# Mutations in a nanobody directed at stage 0 sporulation protein F

The target is stage 0 sporulation protein F, a two-component response regulator from Bacillaceae.

Target sequence: MVILVVDDEIGIRLLLEDILSHEGFTVITAENGKEALKQIEIHSIDLMMLDYKLPIIDGIEVVQHLHKNNCGIPVILMSGLIETASEKTENFPQVKSLLEKPFDIQKVVQLVKDILAKSS

Starting nanobody, numbered sequentially: QVQLVESGGGSVQAGGSLRLSCAASGTTSSIDFMGWFRQAPGKEREGVAALRVGTGRTYYADSVKGRFTVSLDNAKNTVYLQMNSLKPEDTALYYCAAFVFRMDGGIYGGPIIYWGQGTQVTVSA

Predicted complex (target, then binder):
Amino acid sequence: MVILVVDDEIGIRLLLEDILSHEGFTVITAENGKEALKQIEIHSIDLMMLDYKLPIIDGIEVVQHLHKNNCGIPVILMSGLIETASEKTENFPQVKSLLEKPFDIQKVVQLVKDILAKSS
Amino acid sequence: QVQLVESGGGSVQAGGSLRLSCAASGTTSSIDFMGWFRQAPGKEREGVAALRVGTGRTYYADSVKGRFTVSLDNAKNTVYLQMNSLKPEDTALYYCAAFVFRMDGGIYGGPIIYWGQGTQVTVSA
């Protein structure tokens, strides 16, 4: 199972890569939306953890790209502004869950496992 | 509290190599990650490489992958950055950083980040 973590903050990328790798997932990271789209083209991604606010190509633009191309990668959208993110993404079936920042690490691990179990 | 002291910066021609060192002192047992950041003139500070203390897992920015290597000498509490095949765009002030992840009841509240003073790396064409 390959997880793509997209966040422009290196601390969050390091933390999420560390905890998810400990759980046995393969983790790939990107620091912006442009690199995220590149990684999707190169790798078979099973789940994407996507920051709503990103430089260059933001999180909503990444979701729109997935939708336009009929890409079924499930997305956990991370935001400090959960209400706004919910409104902007409510019509995109790729977005399986919203994760508010700051987040509970144990809830992150369980959320990832729950979404991936449904995809099998 | 953690104190970080970098060394090893300097000037080299493109294609050359440098090795940066960062000695940590203080309450070093609490450190979760050690890593290197850089800031070029007129740019934001960016992450270069990091290492998970304990496991030794390494993490690299795409721009340096294959050219830079981060390593840790646990006996000396010293992290190194071996920089090979240097390019003019690698010119920057390089900072060592130590991350202590704060957890309040399992909720990630953001890392405490300790910074070194920085060491200049200049790569001429």

All structures and binding effects described here are inferred by computation rather than observed.

## Phe33→Met

Phe33→Met, in the binder's CDR1, reduces predicted binding. Neither this design nor the starting one can be placed reliably on the target, so contacts cannot explain the loss. The starting sequence remains the running best.

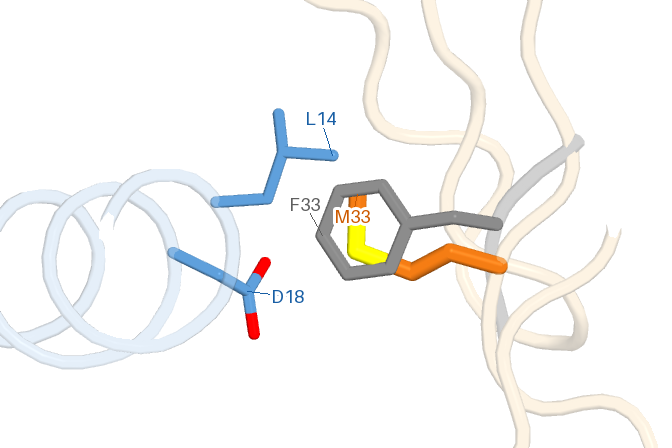
Phe33→Met, with the old side chain in gray, the new one in orange, and target Leu14 and Asp18 in blue. Dashes in these pictures mark polar contacts in a single prediction; the text follows the consensus of the predictions, so the two can differ.

## Phe99→Trp

For Phe99→Trp, in CDR3, the computed verdict is a loss. The binding geometry remains uncertain with the larger ring, leaving no structural explanation, and the mutation is dropped.

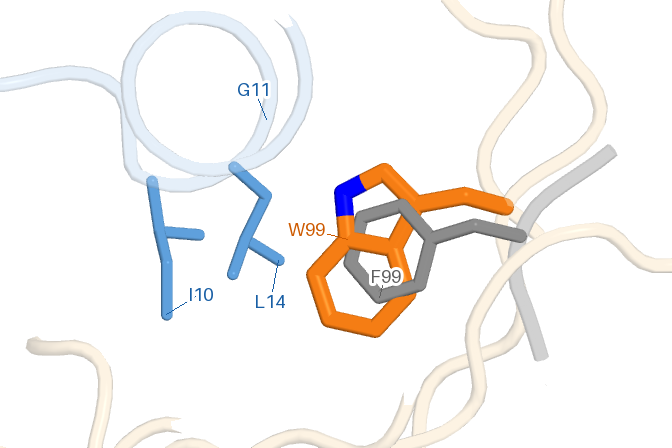
Phe99→Trp with target Ile10, Gly11 and Leu14.

## Pro111→Tyr

After Pro111→Tyr, in CDR3, the binder is predicted to show a large gain in affinity. A well-defined complex now emerges, in which Tyr111 lies against target Glu9 and Gly11 and hydrogen-bonds to the Gly11 backbone. Proline cannot donate a hydrogen bond and restricts the loop, so both the new contact and the freer backbone may contribute. This design becomes the running best.

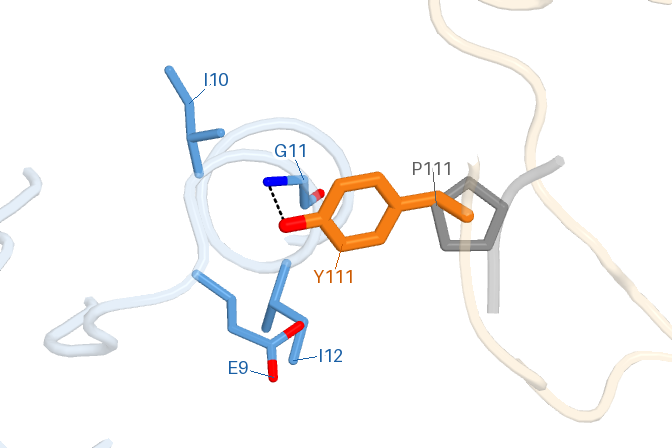
Pro111→Tyr with target Glu9, Ile10, Gly11 and Ile12.

## Phe99→Val

Phe99→Val leaves predicted binding essentially as it was. The ring rests on target Ile10, Gly11 and Leu14, whereas valine only grazes Leu14. Binder Ala50 also loses contact with Leu14, and binder Tyr111 loses its hydrogen bond to Gly11.

New contacts may compensate: binder Ile107 meets target Pro102, binder Tyr111 reaches target Ile10, and binder Tyr108 hydrogen-bonds to the backbone of target Ile12. The running best keeps Phe99.

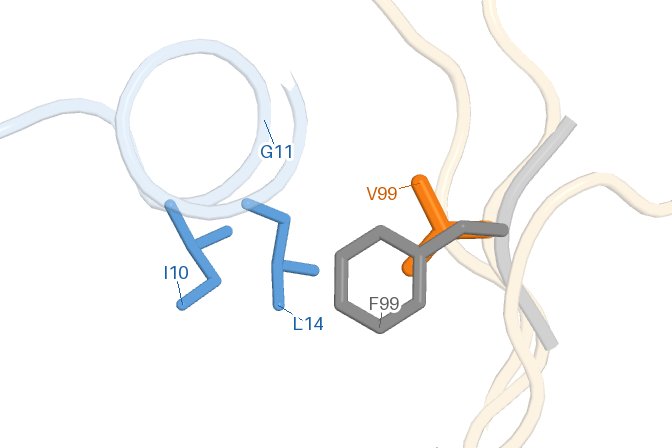
Phe99→Val with target Ile10, Gly11 and Leu14.

## Tyr111→Leu

The prediction for Tyr111→Leu is a loss. Leucine still touches target Gly11 but gives up the backbone hydrogen bond and the contact with target Glu9. Binder Phe99 also parts from Gly11, although binder Ile107 gains target Pro102. A purely nonpolar side chain seems a poorer match for the polar groups here, and tyrosine stays.

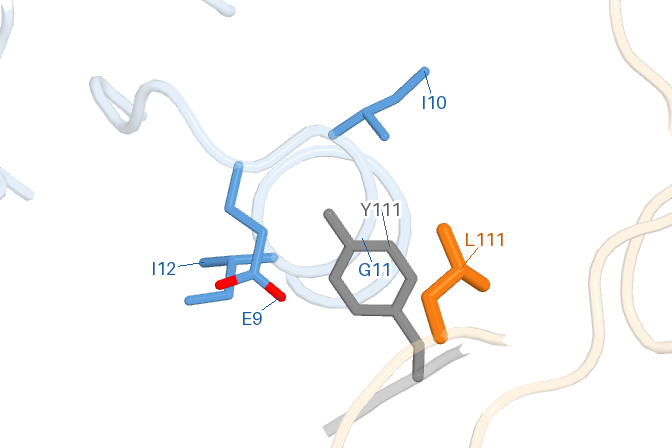
Tyr111→Leu with target Glu9, Ile10, Gly11 and Ile12.

## Phe33→Met in the Tyr111 background

After Phe33→Met, the binder is expected to show a large loss in affinity relative to the running best. Phenylalanine spans target Leu14 and Asp18, while methionine contacts only Leu14. The flexible chain probably cannot cover this helical surface as a broad, rigid ring does. Phe33 is retained.

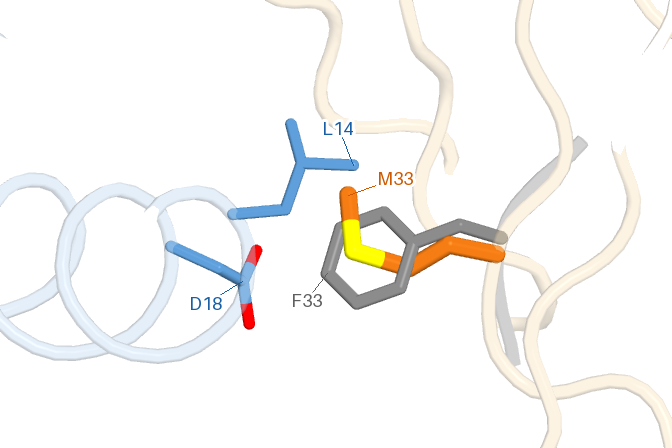
Phe33→Met with target Leu14 and Asp18.

## Phe101→Leu

Phe101→Leu, in CDR3, weakens modelled binding. The ring sits against target Gly11 and Leu15, but leucine makes only glancing contact with Leu15. Binder Tyr111 loses its hydrogen bond to Gly11, while binder Phe33 picks up Leu15. Glycine has no side chain, so a large ring may be needed to reach the helix at this point. The mutation is discarded.

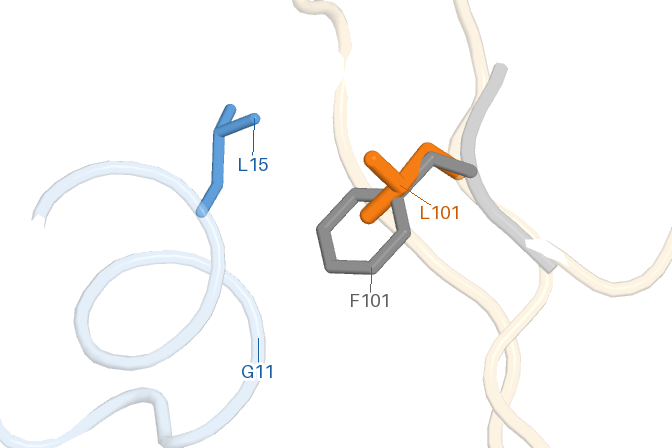
Phe101→Leu with target Gly11 and Leu15.

## Tyr111→Glu

For Tyr111→Glu, the computed verdict is neutral. Glutamate gives up the ring's packing and brings a negative charge close to target Glu9, yet preserves the hydrogen bond to the target Gly11 backbone. Elsewhere, binder Ile107 gains target Pro102, binder Ala50 loses target Leu14, and binder Glu44 nears the like-charged target Glu31.

Set beside the leucine result, this suggests that hydrogen bonding matters more than hydrophobicity at position 111. The running best is unchanged.

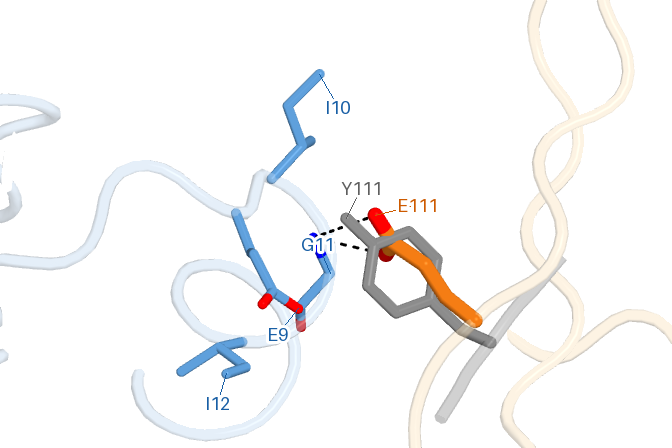
Tyr111→Glu with target Glu9, Ile10, Gly11 and Ile12.

## Arg52→Asn

After Arg52→Asn, in CDR2, the binder gains predicted affinity over the running best. Arginine lies against target Asp18 and forms a salt bridge with it, and asparagine replaces these with a hydrogen bond to the same residue. The contacts alone do not explain the gain, though a short, neutral amide may cost less to immobilize and desolvate. Asn52 is carried forward with Tyr111.

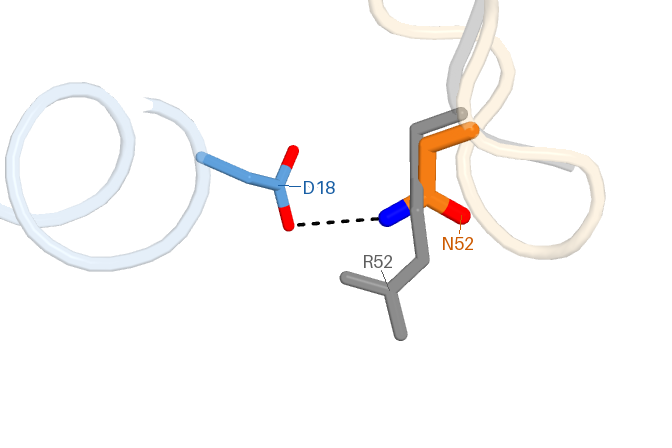
Arg52→Asn with target Asp18.

## Tyr59→Phe

Tyr59→Phe, in CDR2, makes little difference to predicted binding. Removing the hydroxyl removes a hydrogen bond to target Asp18, but the ring stays against target Glu17 and Asp18 and adds Leu14. Binder Arg57 may offset the missing bond, since it forms a salt bridge with Asp18 and both touches and hydrogen-bonds to target His22. The running best keeps Tyr59.

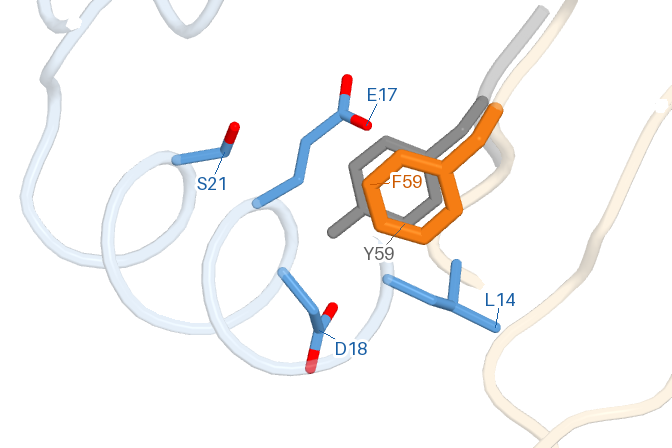
Tyr59→Phe with target Leu14, Glu17, Asp18 and Ser21.

## Phe33→Asn

The prediction for Phe33→Asn is a large loss. With a small polar amide replacing the ring that covers target Leu14 and Asp18, the binder no longer has a dependable placement. This is consistent with the ring anchoring the interface, and the mutation is dropped.

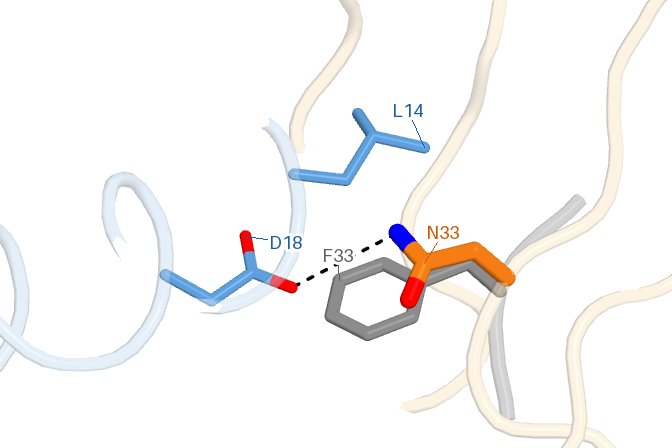
Phe33→Asn with target Leu14 and Asp18.

## Tyr111→Trp

After Tyr111→Trp, predicted affinity falls far below that of the running best. In the Asn52 background, Tyr111 hydrogen-bonds to target Glu9 as well as to the Gly11 backbone. Tryptophan touches both residues but makes neither bond. Aromatic contact thus appears insufficient, and the bulkier ring may also fit poorly. Tyrosine is kept.

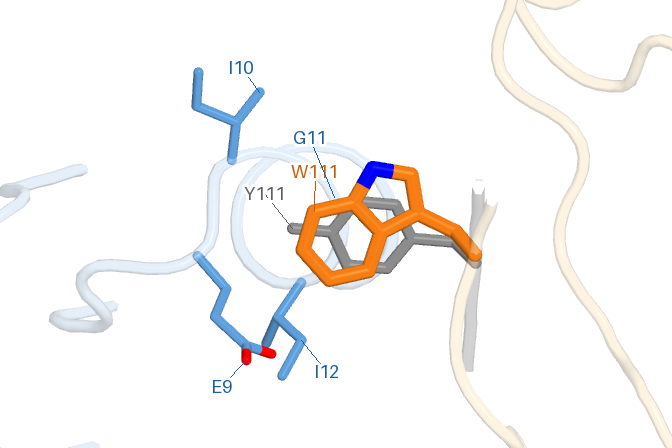
Tyr111→Trp with target Glu9, Ile10, Gly11 and Ile12.

## Tyr111→Gly

Tyr111→Gly reduces predicted binding. Glycine makes none of tyrosine's hydrogen bonds and merely brushes target Glu9. Neighbors may soften the loss: binder Tyr108 hydrogen-bonds to Glu9, and binder Ile107 and Ile113 reach target Pro102 and Ile10, respectively. The design is set aside.

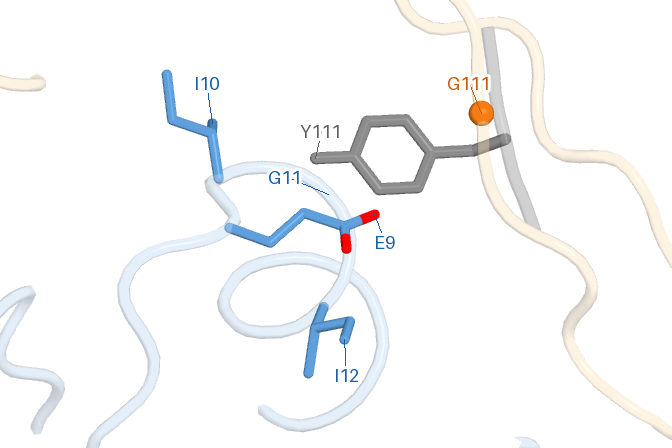
Tyr111→Gly with target Glu9, Ile10, Gly11 and Ile12.

## Phe33→Leu

For Phe33→Leu, the computed verdict is a large loss. Like methionine, leucine keeps the contact with target Leu14 and loses the one with Asp18. Hydrophobicity alone seems inadequate without the reach and flat shape of the ring, so Phe33 stays.

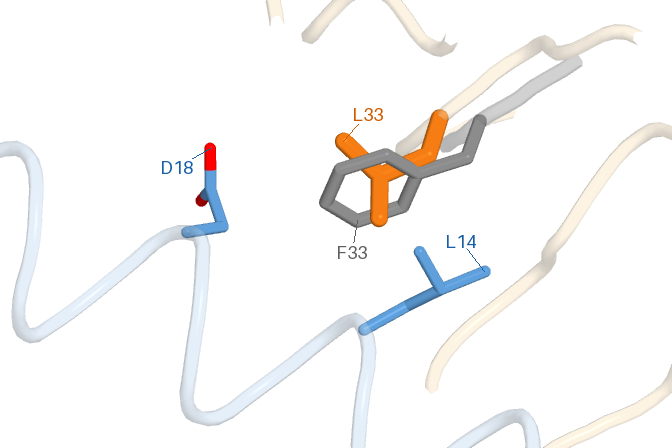
Phe33→Leu with target Leu14 and Asp18.

## Tyr59→Pro

After Tyr59→Pro, the binder is expected to have much lower affinity than the running best. Proline loses both the packing and the hydrogen bond with target Asp18, and only skims target Leu14 and Glu17. Binder Arg57 again bridges to Asp18 and touches target His22, without rescuing the design. Since phenylalanine is tolerated, the likely causes are the missing ring and proline's constraint on the backbone. Tyr59 is retained.

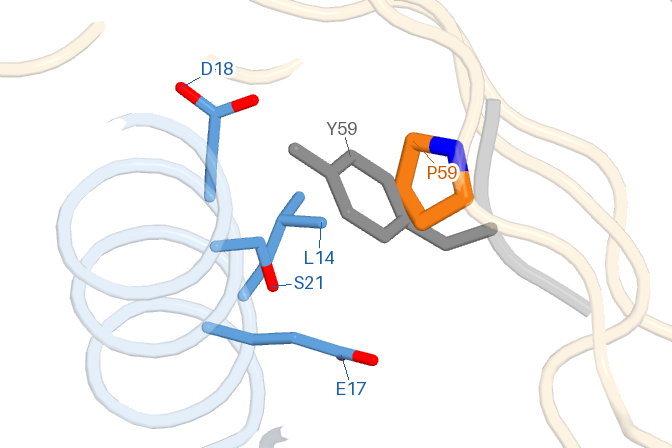
Tyr59→Pro with target Leu14, Glu17, Asp18 and Ser21.

## Tyr111→Leu in the Asn52 background

Tyr111→Leu again lowers modelled binding. Leucine touches target Gly11 but hydrogen-bonds to neither it nor Glu9. Binder Phe99 loses Gly11, and binder Tyr108 loses its backbone hydrogen bond with target Phe103. Binder Met103 shifts from target Ile105 to Leu15, and binder Ile107 gains target Pro102 and Phe103. The new nonpolar contacts apparently fail to replace the polar ones, and the running best stands.

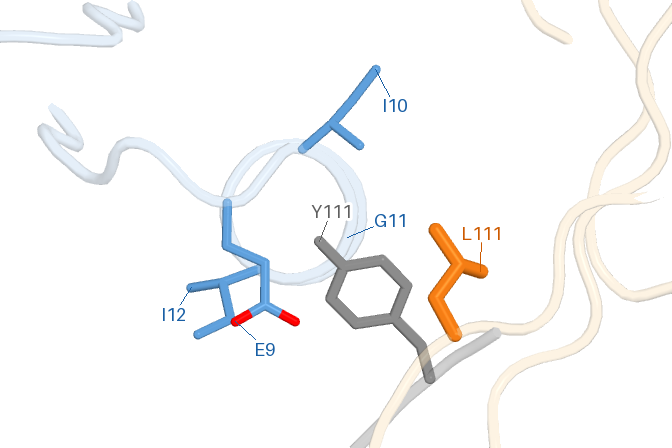
Tyr111→Leu with target Glu9, Ile10, Gly11 and Ile12.

## Phe101→Tyr

The prediction for Phe101→Tyr is a gain. The ring remains against target Gly11 and Leu15, and the residue now hydrogen-bonds to the Gly11 backbone. Adding a hydroxyl while preserving the ring's fit plausibly outweighs the contact lost between binder Phe99 and target Ile10. Tyr101 joins Asn52 and Tyr111 in the running best.

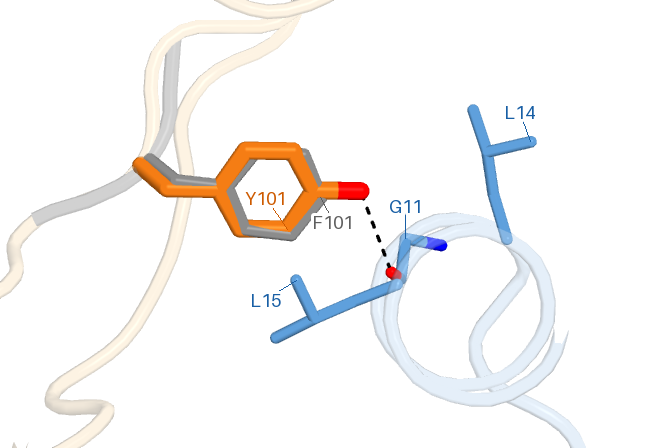
Phe101→Tyr with target Gly11, Leu14 and Leu15.

## Tyr108→Val

After Tyr108→Val, in CDR3, predicted affinity is on a par with the running best. Valine trades target Ile12 for Ile105 while keeping contact with target Leu15 and Phe103 and the main-chain hydrogen bond to Phe103. Binder Phe99, Ile107 and Tyr111 gain target Ile10, Pro102 and Ile12, respectively. Backbone pairing and some nonpolar bulk may be enough here. The mutation is not carried forward.

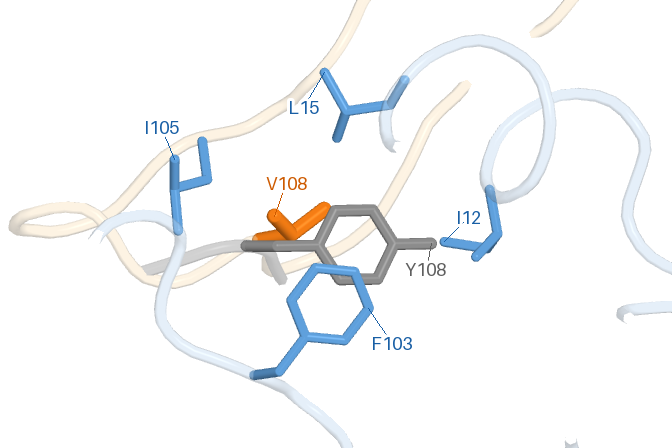
Tyr108→Val with target Ile12, Leu15, Phe103 and Ile105.

## Arg52→Asn + Phe101→Tyr + Pro111→Tyr

The best design overall combines these mutations. It has a confidently modelled interface and is predicted to bind far better than the starting nanobody.

Final sequence: QVQLVESGGGSVQAGGSLRLSCAASGTTSSIDFMGWFRQAPGKEREGVAALNVGTGRTYYADSVKGRFTVSLDNAKNTVYLQMNSLKPEDTALYYCAAFVYRMDGGIYGGYIIYWGQGTQVTVSA

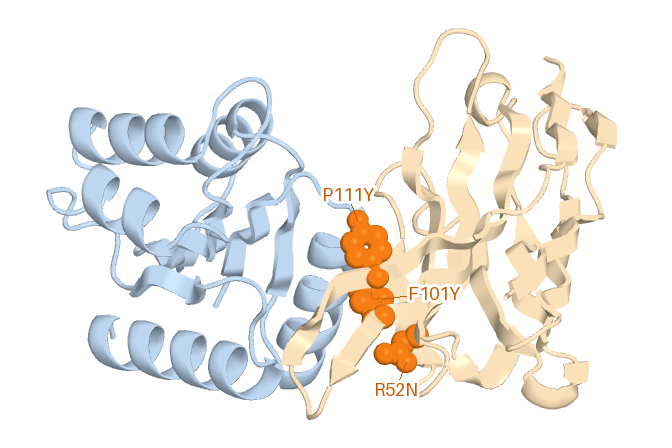
The final complex, with the target in pale blue, the binder in pale orange, and the side chains of Arg52→Asn + Phe101→Tyr + Pro111→Tyr as orange spheres.

## What the target wants from a binder

The predictions favor aromatic rings along the target helix that runs from Ile10 to His22. Binder position 33 does best with phenylalanine over target Leu14 and Asp18, and position 59 accepts tyrosine or phenylalanine against target Glu17 and Asp18. At position 52, asparagine is a better partner for Asp18 than arginine.

Near the start of that helix, the predictions favor side chains that hydrogen-bond to the target Gly11 backbone: tyrosine at binder positions 101 and 111, with glutamate about equal at 111 in the Arg52 background. Binder Gly106 and Tyr108 add backbone pairing with target Ile105 and Phe103. Positions 99 and 108 each tolerate valine.

The predictions argue against methionine, leucine or asparagine at binder position 33, proline at 59, leucine at 101, and proline, leucine, glycine or tryptophan at 111. Tryptophan at 99 is also disfavored, though it is tested only in the starting design, whose binding geometry is uncertain.